# An antibody Fv against a BED-type domain-containing protein

The starting design was an antibody Fv, modelled with its CDR-H3 lying across a target helix and its light chain against the neighbouring loops. The target was a BED-type domain-containing protein. All structures and binding outcomes here were computational predictions, and none was measured experimentally.

Target: MLQINTSKVSRWDQHGREHVVQVQRKGAQRTIRCDTCGWRKNAQFLPWLKAEEHLAEEHQATVDPSAG

Starting Fv: VH: QVQLVQSGAEVKKPGASVKVSCKASGYTFSGDFINWVRQAPGQGLEWMGWIDTNSGTTNYAQKVQGRVTMTADTSTSTAYMDLRSLRSDDTAVYYCARSLGDPLTGYYEPLTVWGQGTTVTVSS VL: DIVMTQTPLSLSVTPGQPASISCKSSQSLVASDGYTKLYWYLQKPGQPPQLLIYEADQRFSGVPDRFSGSGSGTDFTLKISRVEAEDVGIYYCMQMLQTPWTFGQGTKVEIK

A model of the two together, with the target as the first chain:
Amino acid sequence: MLQINTSKVSRWDQHGREHVVQVQRKGAQRTIRCDTCGWRKNAQFLPWLKAEEHLAEEHQATVDPSAG
Amino acid sequence: QVQLVQSGAEVKKPGASVKVSCKASGYTFSGDFINWVRQAPGQGLEWMGWIDTNSGTTNYAQKVQGRVTMTADTSTSTAYMDLRSLRSDDTAVYYCARSLGDPLTGYYEPLTVWGQGTTVTVSS
Amino acid sequence: DIVMTQTPLSLSVTPGQPASISCKSSQSLVASDGYTKLYWYLQKPGQPPQLLIYEADQRFSGVPDRFSGSGSGTDFTLKISRVEAEDVGIYYCMQMLQTPWTFGQGTKVEIK
Repeated sequence: MLQINTSKVSRWDQHGREHVVQVQRKGAQRTIRCDTCGWRKNAQFLPWLKAEEHLAEEHQATVDPSAG
Repeated sequence: QVQLVQSGAEVKKPGASVKVSCKASGYTFSGDFINWVRQAPGQGLEWMGWIDTNSGTTNYAQKVQGRVTMTADTSTSTAYMDLRSLRSDDTAVYYCARSLGDPLTGYYEPLTVWGQGTTVTVSS
Repeated sequence: DIVMTQTPLSLSVTPGQPASISCKSSQSLVASDGYTKLYWYLQKPGQPPQLLIYEADQRFSGVPDRFSGSGSGTDFTLKISRVEAEDVGIYYCMQMLQTPWTFGQGTKVEIK
């Protein structure tokens, strides 16, 4: 029985808006989906890193502005 | 650009403690695993442990269990490694390195971002 | 603990010639999800390690295609098809199947 595991990668843009990529694992399958723009991908390798790169490149979401 | 920036070199006597910092630059911690890896002069790499920056959960290598404390401050996106009861064989460069992943499933991506290293010298 | 054994420990290579580094693990590195938790790093002089190969045979972003990884189970190989001056340093294999994460002893690659 394969478990479905869902986690997320959250980053904030310079306007304080949160952008989230959902990461779903089912066995060896990995699907990533951006809640902001609907981008999705079957990311066989490095789904969390690819999610972070997407958020930075497409949404300029790299930091939490409240932390700085 | 995602970076990890570490505190400066330390010179210590046996029996003392050292606390090395590792600050995220260009991003903030969000579920990162910060790993600590050391390298004695002329030797290979030795993993010391990790901290899950979100939960504060730690996993220490048995060789340093009882002498090490790893912490993280999410408000400053800084991780710390405190090594106590120093011995001369703790002389090493100490690296922090991050892994992304999912602690609930035990999935870890490789160590892709490394700090510049902090030299700790323990001598009498 | 999973023991990682590299051979050779030192390698002197004429520029432009191939190099090959072996890494053996004391147990299979294939995880229950089917992925092989074997990684290759290069540590250039005075620098932290940098990732070259992940999951045994996948090149990390920005790594030249002269680097390739192969192997499965317990036996792994890193190959450099044409060694360049910038490839000098110490190569480590590493496992991330189970804690403690462990490294091979390192293979020092020099230009002769």

Numbering runs sequentially along each chain. H: and L: mark the antibody's heavy and light chains, and unprefixed residues belong to the target.

H:Leu100, H:Asp102, H:Tyr107 and H:Glu109 gathered around Trp48, while H:Arg98 formed a salt bridge with Glu52. The light chain covered Arg30, Phe45 and Leu46, and CDR-H1 reached Ser10 and Asp64. Each design was compared with the parent, meaning the best design up to that point.

## CDR-H3 and the Trp48 helix

The first design combined H:G26V in CDR-H1 with H:T105E and H:E109F in CDR-H3, and it ranked far worse. No reliable pose emerged. H:Gly26 had only grazed the target and H:Thr105 had rested on Asn5, while H:Glu109 had packed against Leu46 and Trp48 and hydrogen-bonded to the backbone of Trp48 and Leu49. A carboxylate suits the exposed NH groups at the start of a helix, a role phenylalanine cannot fill, though any of the replacements could have contributed.

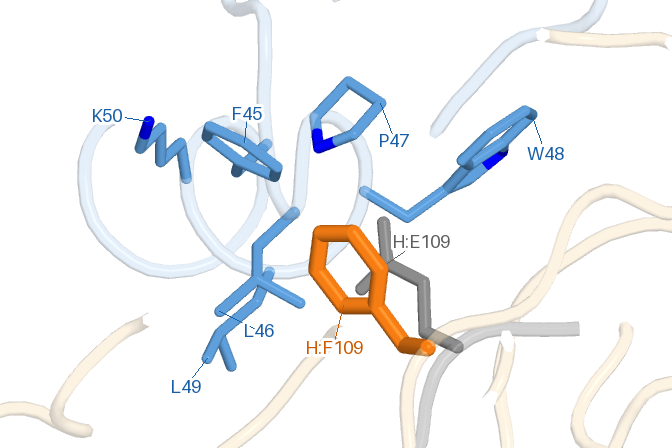
H:E109F laid onto the parent's pose near Leu46, Trp48 and Leu49, with the old side chain gray, the new one orange and the target blue. In every panel, a dashed line is a polar contact in that particular model; the text counts only contacts that most of the models share.

H:L104Q, also in CDR-H3, was predicted to strengthen binding and became the parent. The leucine had made no steady contact, the glutamine merely brushed Thr6, and H:Thr28 lost its hydrogen bond to the Asp64 backbone. A polar group may suit an exposed position better, but the contacts did not explain the gain.

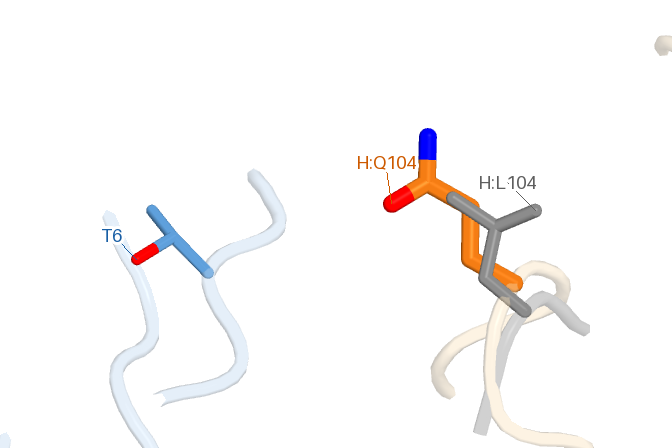
H:L104Q beside Thr6.

The calculation disfavored L:F60W in CDR-L2. Both rings packed on Leu46 and Leu49, so the larger indole found no new partner and perhaps fitted this hydrophobic patch less comfortably.

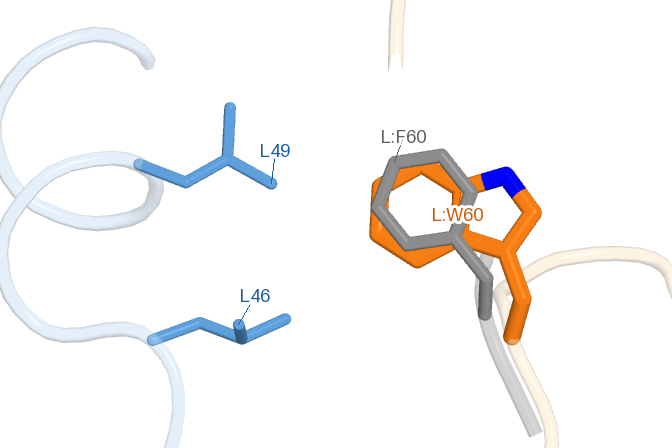
L:F60W next to Leu46 and Leu49.

Together, the CDR-H3 replacements H:R98K, H:L100Y and H:Y107N were predicted to diminish binding sharply. The complex could not be modelled with confidence. They altered the salt bridge partner of Glu52, enlarged the leucine lying on Trp48 and Leu49, and removed the ring packed against Arg25 and Trp48. Their effects could not be separated.

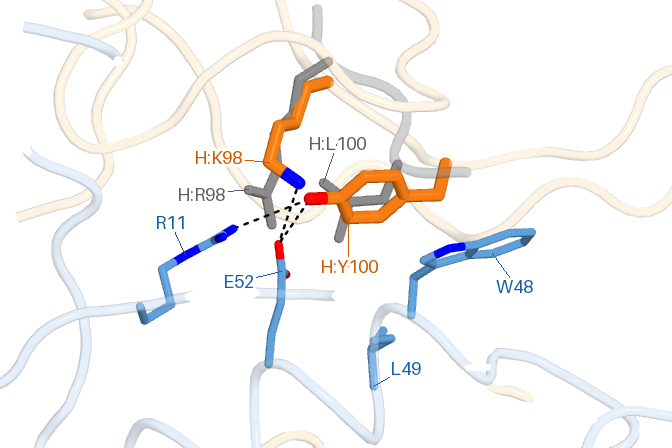
H:L100Y and H:R98K with Arg11, Trp48, Leu49 and Glu52.

H:E109G alone ranked far worse, with no dependable pose. Glycine removed the side chain that had packed on Leu46 and Trp48 and bonded to the helix backbone, and it probably loosened the loop too. This isolated replacement pointed to H:Glu109 as an anchor.

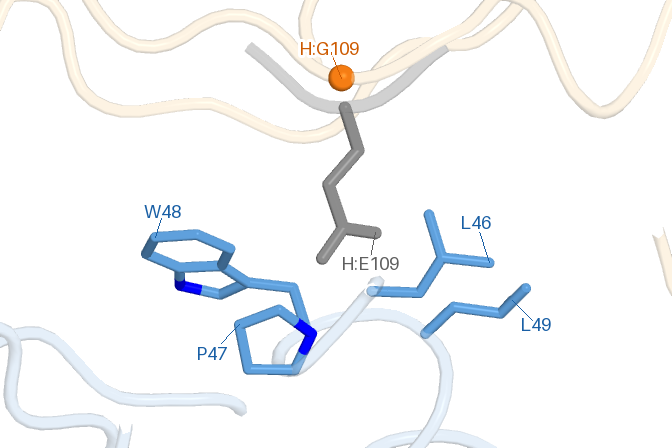
H:E109G superimposed on the parent's pose by Leu46, Pro47, Trp48 and Leu49.

A design with H:L100F, H:E109G and L:K37V was strongly disfavored by the calculation, and its placement was uncertain. H:Leu100 had lain on Trp48 and Leu49, whereas L:Lys37 in CDR-L1 had no lasting contact. Losing the glutamate had already been enough for such a drop, so little could be learned about the other replacements.

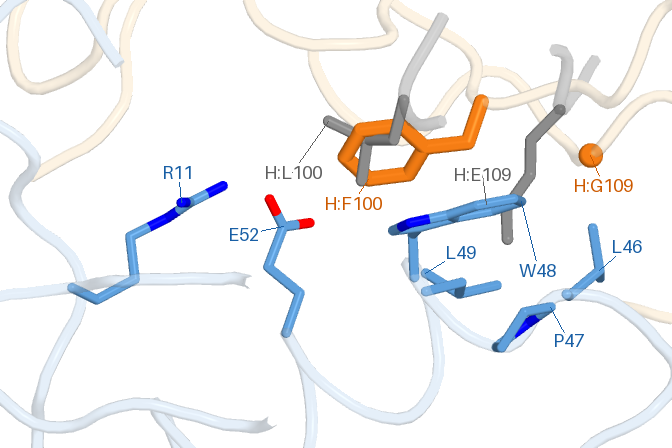
H:L100F and H:E109G near Leu46, Trp48, Leu49 and Glu52.

Combining H:Y107W, H:T112V and L:F60V was predicted to weaken binding greatly. No convincing complex was found. The ring against Arg25 and Trp48 grew, the CDR-H3 threonine skimming Leu49 lost its hydroxyl, and the side chain covering Leu46 and Leu49 shrank. Crowding in one place and a gap in another were both plausible.

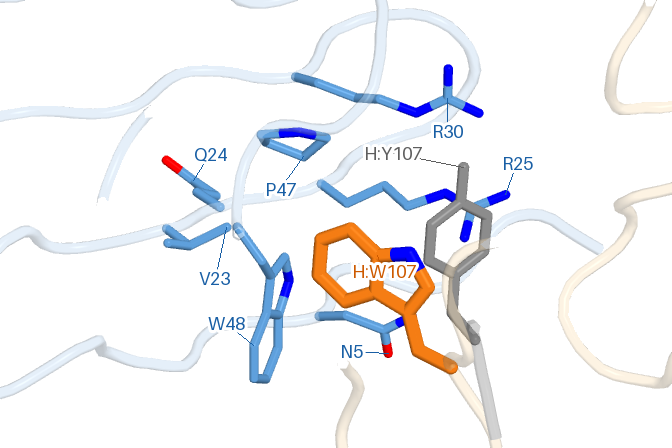
H:Y107W among Arg25, Arg30, Pro47 and Trp48.

H:R98N with H:G101K and L:D33E ranked much worse, leaving the pose unresolved. Asparagine could not keep the salt bridge to Glu52. H:Gly101 had hydrogen-bonded to Trp48 through its backbone, a close approach that lysine might obstruct. In CDR-L1, glutamate lengthened the acidic partner of Arg30. No single cause was isolated.

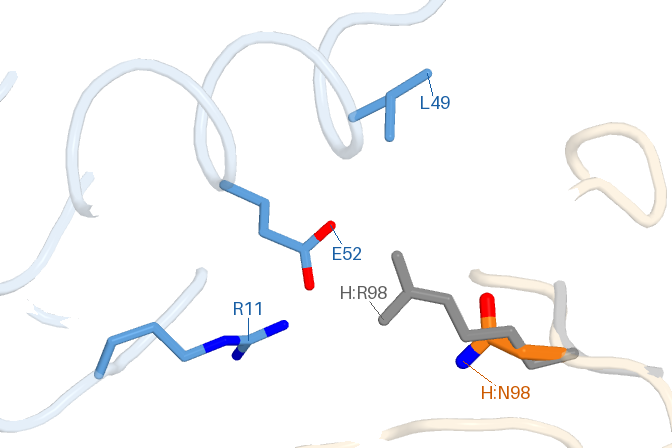
H:R98N placed on the parent's pose with Arg11, Leu49 and Glu52.

## The light chain over Arg30, Phe45 and Leu46

The calculation heavily disfavored H:S30A, H:T112K and L:Y54F in combination, and it settled on no trustworthy pose. H:Ser30 in CDR-H1 had hydrogen-bonded to the Ser10 backbone, H:Thr112 had sat at the edge of Leu49, and the framework residue L:Tyr54 had packed on Phe45 and Leu46. Each lost a hydroxyl, and the lysine added charge beside a hydrophobic residue, but which change mattered was unclear.

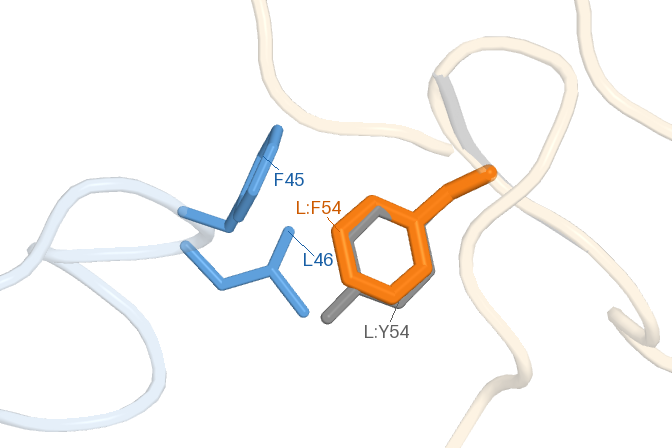
L:Y54F overlaid on the parent's pose beside Phe45 and Leu46.

L:Y35H and L:K37Q in CDR-L1, together with L:Y54V, were predicted to boost binding, and all were carried forward. L:His35 gave up the tyrosine's contacts with Gln44 and Phe45, kept its hydrogen bond to the Ala28 backbone and its packing on Ala28 and Arg30, and added a hydrogen bond to Arg30. L:Gln37 lightly touched Arg30, and L:Val54 retained Leu46 but released Phe45.

Elsewhere, H:Asp102 gained a hydrogen bond to Ser7, and H:Tyr107 picked up Arg30 and Pro47. Smaller side chains may have let CDR-H3 settle closer, and removing a positive charge near Arg30 may have helped. The credit belonged to the set as a whole.

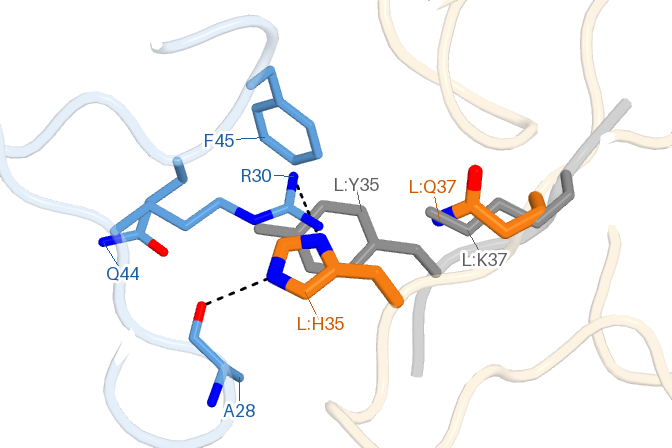
L:Y35H and L:K37Q with Ala28, Arg30, Gln44 and Phe45.

Predicted binding weakened severely with H:F29Y, H:P110I and L:E55D. The Fv had no well-defined position. H:Phe29 in CDR-H1 had just reached Asp64, H:Pro110 in CDR-H3 had packed on Leu46, and L:Glu55 in CDR-L2 had paired with Arg30 while lying against Phe45. A shorter acid or the loss of proline's rigidity could have been responsible, though neither was tested alone.

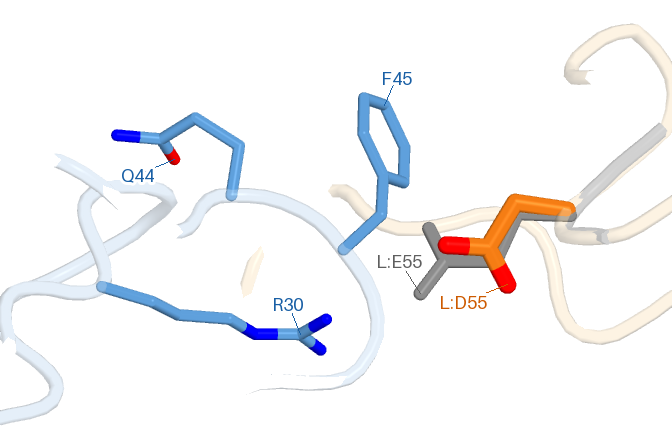
L:E55D set onto the parent's pose near Arg30, Gln44 and Phe45.

## Heavy-chain contacts around Glu52, Arg11 and Asp64

H:R98D by itself ranked far worse and gave no credible pose. Although the arginine had sat near the like-charged Arg11, it had also paired with Glu52. Aspartate broke that pair and put acid next to acid, suggesting that the salt bridge mattered more than the nearby repulsion.

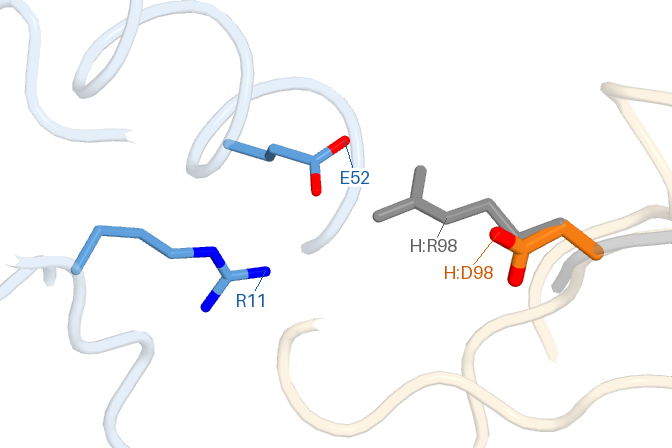
H:R98D mapped onto the parent's pose with Arg11 and Glu52.

Shortening an acid with H:E109D was predicted to diminish binding. Aspartate kept the same packing and backbone hydrogen bonds, and CDR-H1 even gained hydrogen bonds to Ser10, Thr62 and Asp64. However, H:Leu100 left Leu49 and H:Asp102 lost Ser7. The shorter reach may have shifted CDR-H3, so length appeared to matter as well as charge.

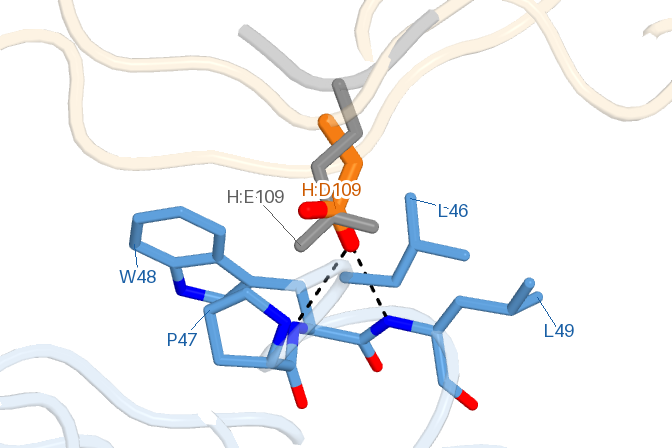
H:E109D against Leu46, Pro47, Trp48 and Leu49.

H:S30Q ranked about level with the parent and was not kept. The serine had by then been hydrogen-bonding to Arg11 and packing on Arg11 and Asp64. Glutamine kept only the Asp64 contact, while H:Thr28 gained a backbone hydrogen bond with Thr62. This edge seemed able to trade one polar contact for another.

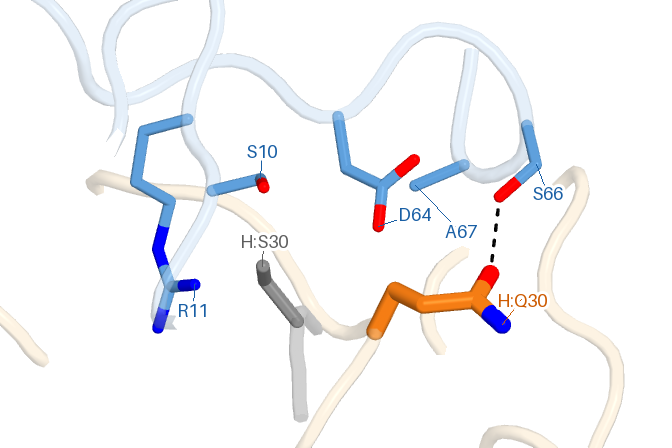
H:S30Q near Ser10, Arg11 and Asp64.

H:S30N, H:D102N and L:D33E together were strongly disfavored by the calculation. H:Asn30 kept the backbone bond to Arg11 and added a bond to Ser10, but lost the serine's other contacts. H:Thr28 gained packing on Asp64, and L:Glu33 paired with Arg25 as well as Arg30. Meanwhile, H:Asn102 stayed on Trp48 but lost Ser7, and H:Leu100 again left Leu49. The added salt bridge evidently did not offset the other changes, although no one replacement could be blamed.

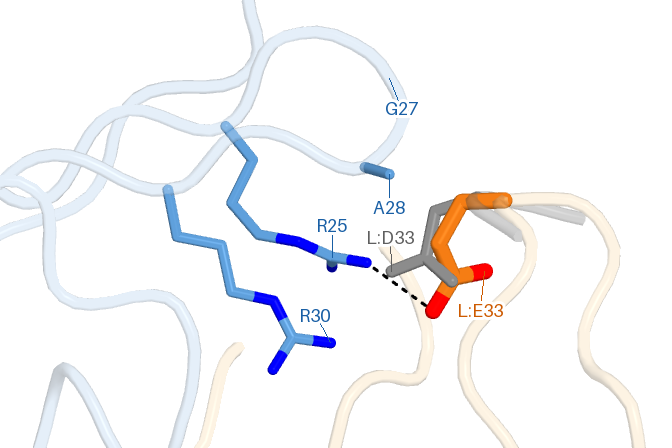
L:D33E with Arg25, Gly27, Ala28 and Arg30.

H:F29L and H:D32P in CDR-H1, with H:N54G in CDR-H2, ranked better and were retained. The faint contact between H:Phe29 and Asp64 disappeared, and none of the new residues touched the target steadily. H:Leu100, however, gained packing on Glu52. A change in loop shape was possible, but the contacts offered little explanation.

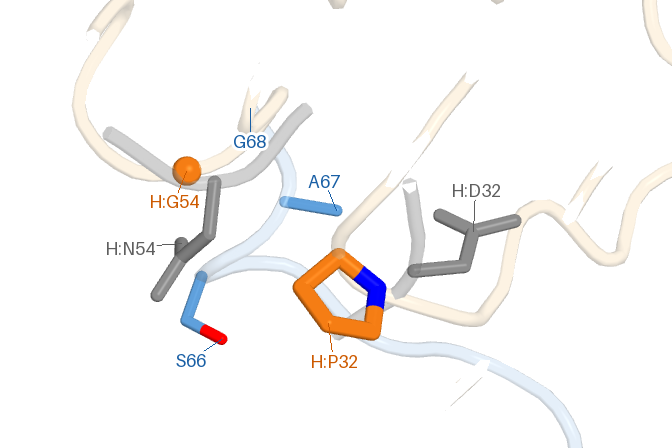
H:N54G and H:D32P shown with Ser66, Ala67 and Gly68.

## The interface as a whole

That last design was the best overall. It ranked far better than the start and had a confidently predicted interface, carrying H:F29L, H:D32P, H:N54G, H:L104Q, L:Y35H, L:K37Q and L:Y54V.

Final Fv: VH: QVQLVQSGAEVKKPGASVKVSCKASGYTLSGPFINWVRQAPGQGLEWMGWIDTGSGTTNYAQKVQGRVTMTADTSTSTAYMDLRSLRSDDTAVYYCARSLGDPQTGYYEPLTVWGQGTTVTVSS VL: DIVMTQTPLSLSVTPGQPASISCKSSQSLVASDGHTQLYWYLQKPGQPPQLLIVEADQRFSGVPDRFSGSGSGTDFTLKISRVEAEDVGIYYCMQMLQTPWTFGQGTKVEIK

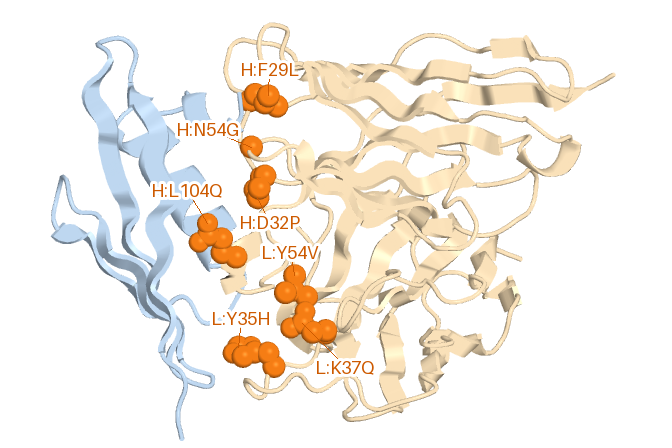
The final complex, with the target pale blue, the binder pale orange and side chains that differ from the start as orange spheres.

The predictions favored a binder built around the Trp48 helix, with a full-length glutamate at H:109 for its backbone, arginine at H:98 for Glu52, and phenylalanine rather than tryptophan at L:60 for Leu46 and Leu49. H:Leu100, H:Tyr107 and H:Pro110 supplied close packing, and H:Asp102 reached Ser7, though these were only varied in combinations. Around Arg30, the favored arrangement was acidic L:Asp33 and L:Glu55 with polar L:His35 and L:Gln37, alongside a small hydrophobic L:Val54 on Leu46.

The changes to avoid, by these calculations, were shortening or removing H:Glu109, reversing the charge at H:98 and enlarging L:Phe60. Predicted gains came from positions surrounding that core, including a polar residue at H:104, while its main contacts stayed intact.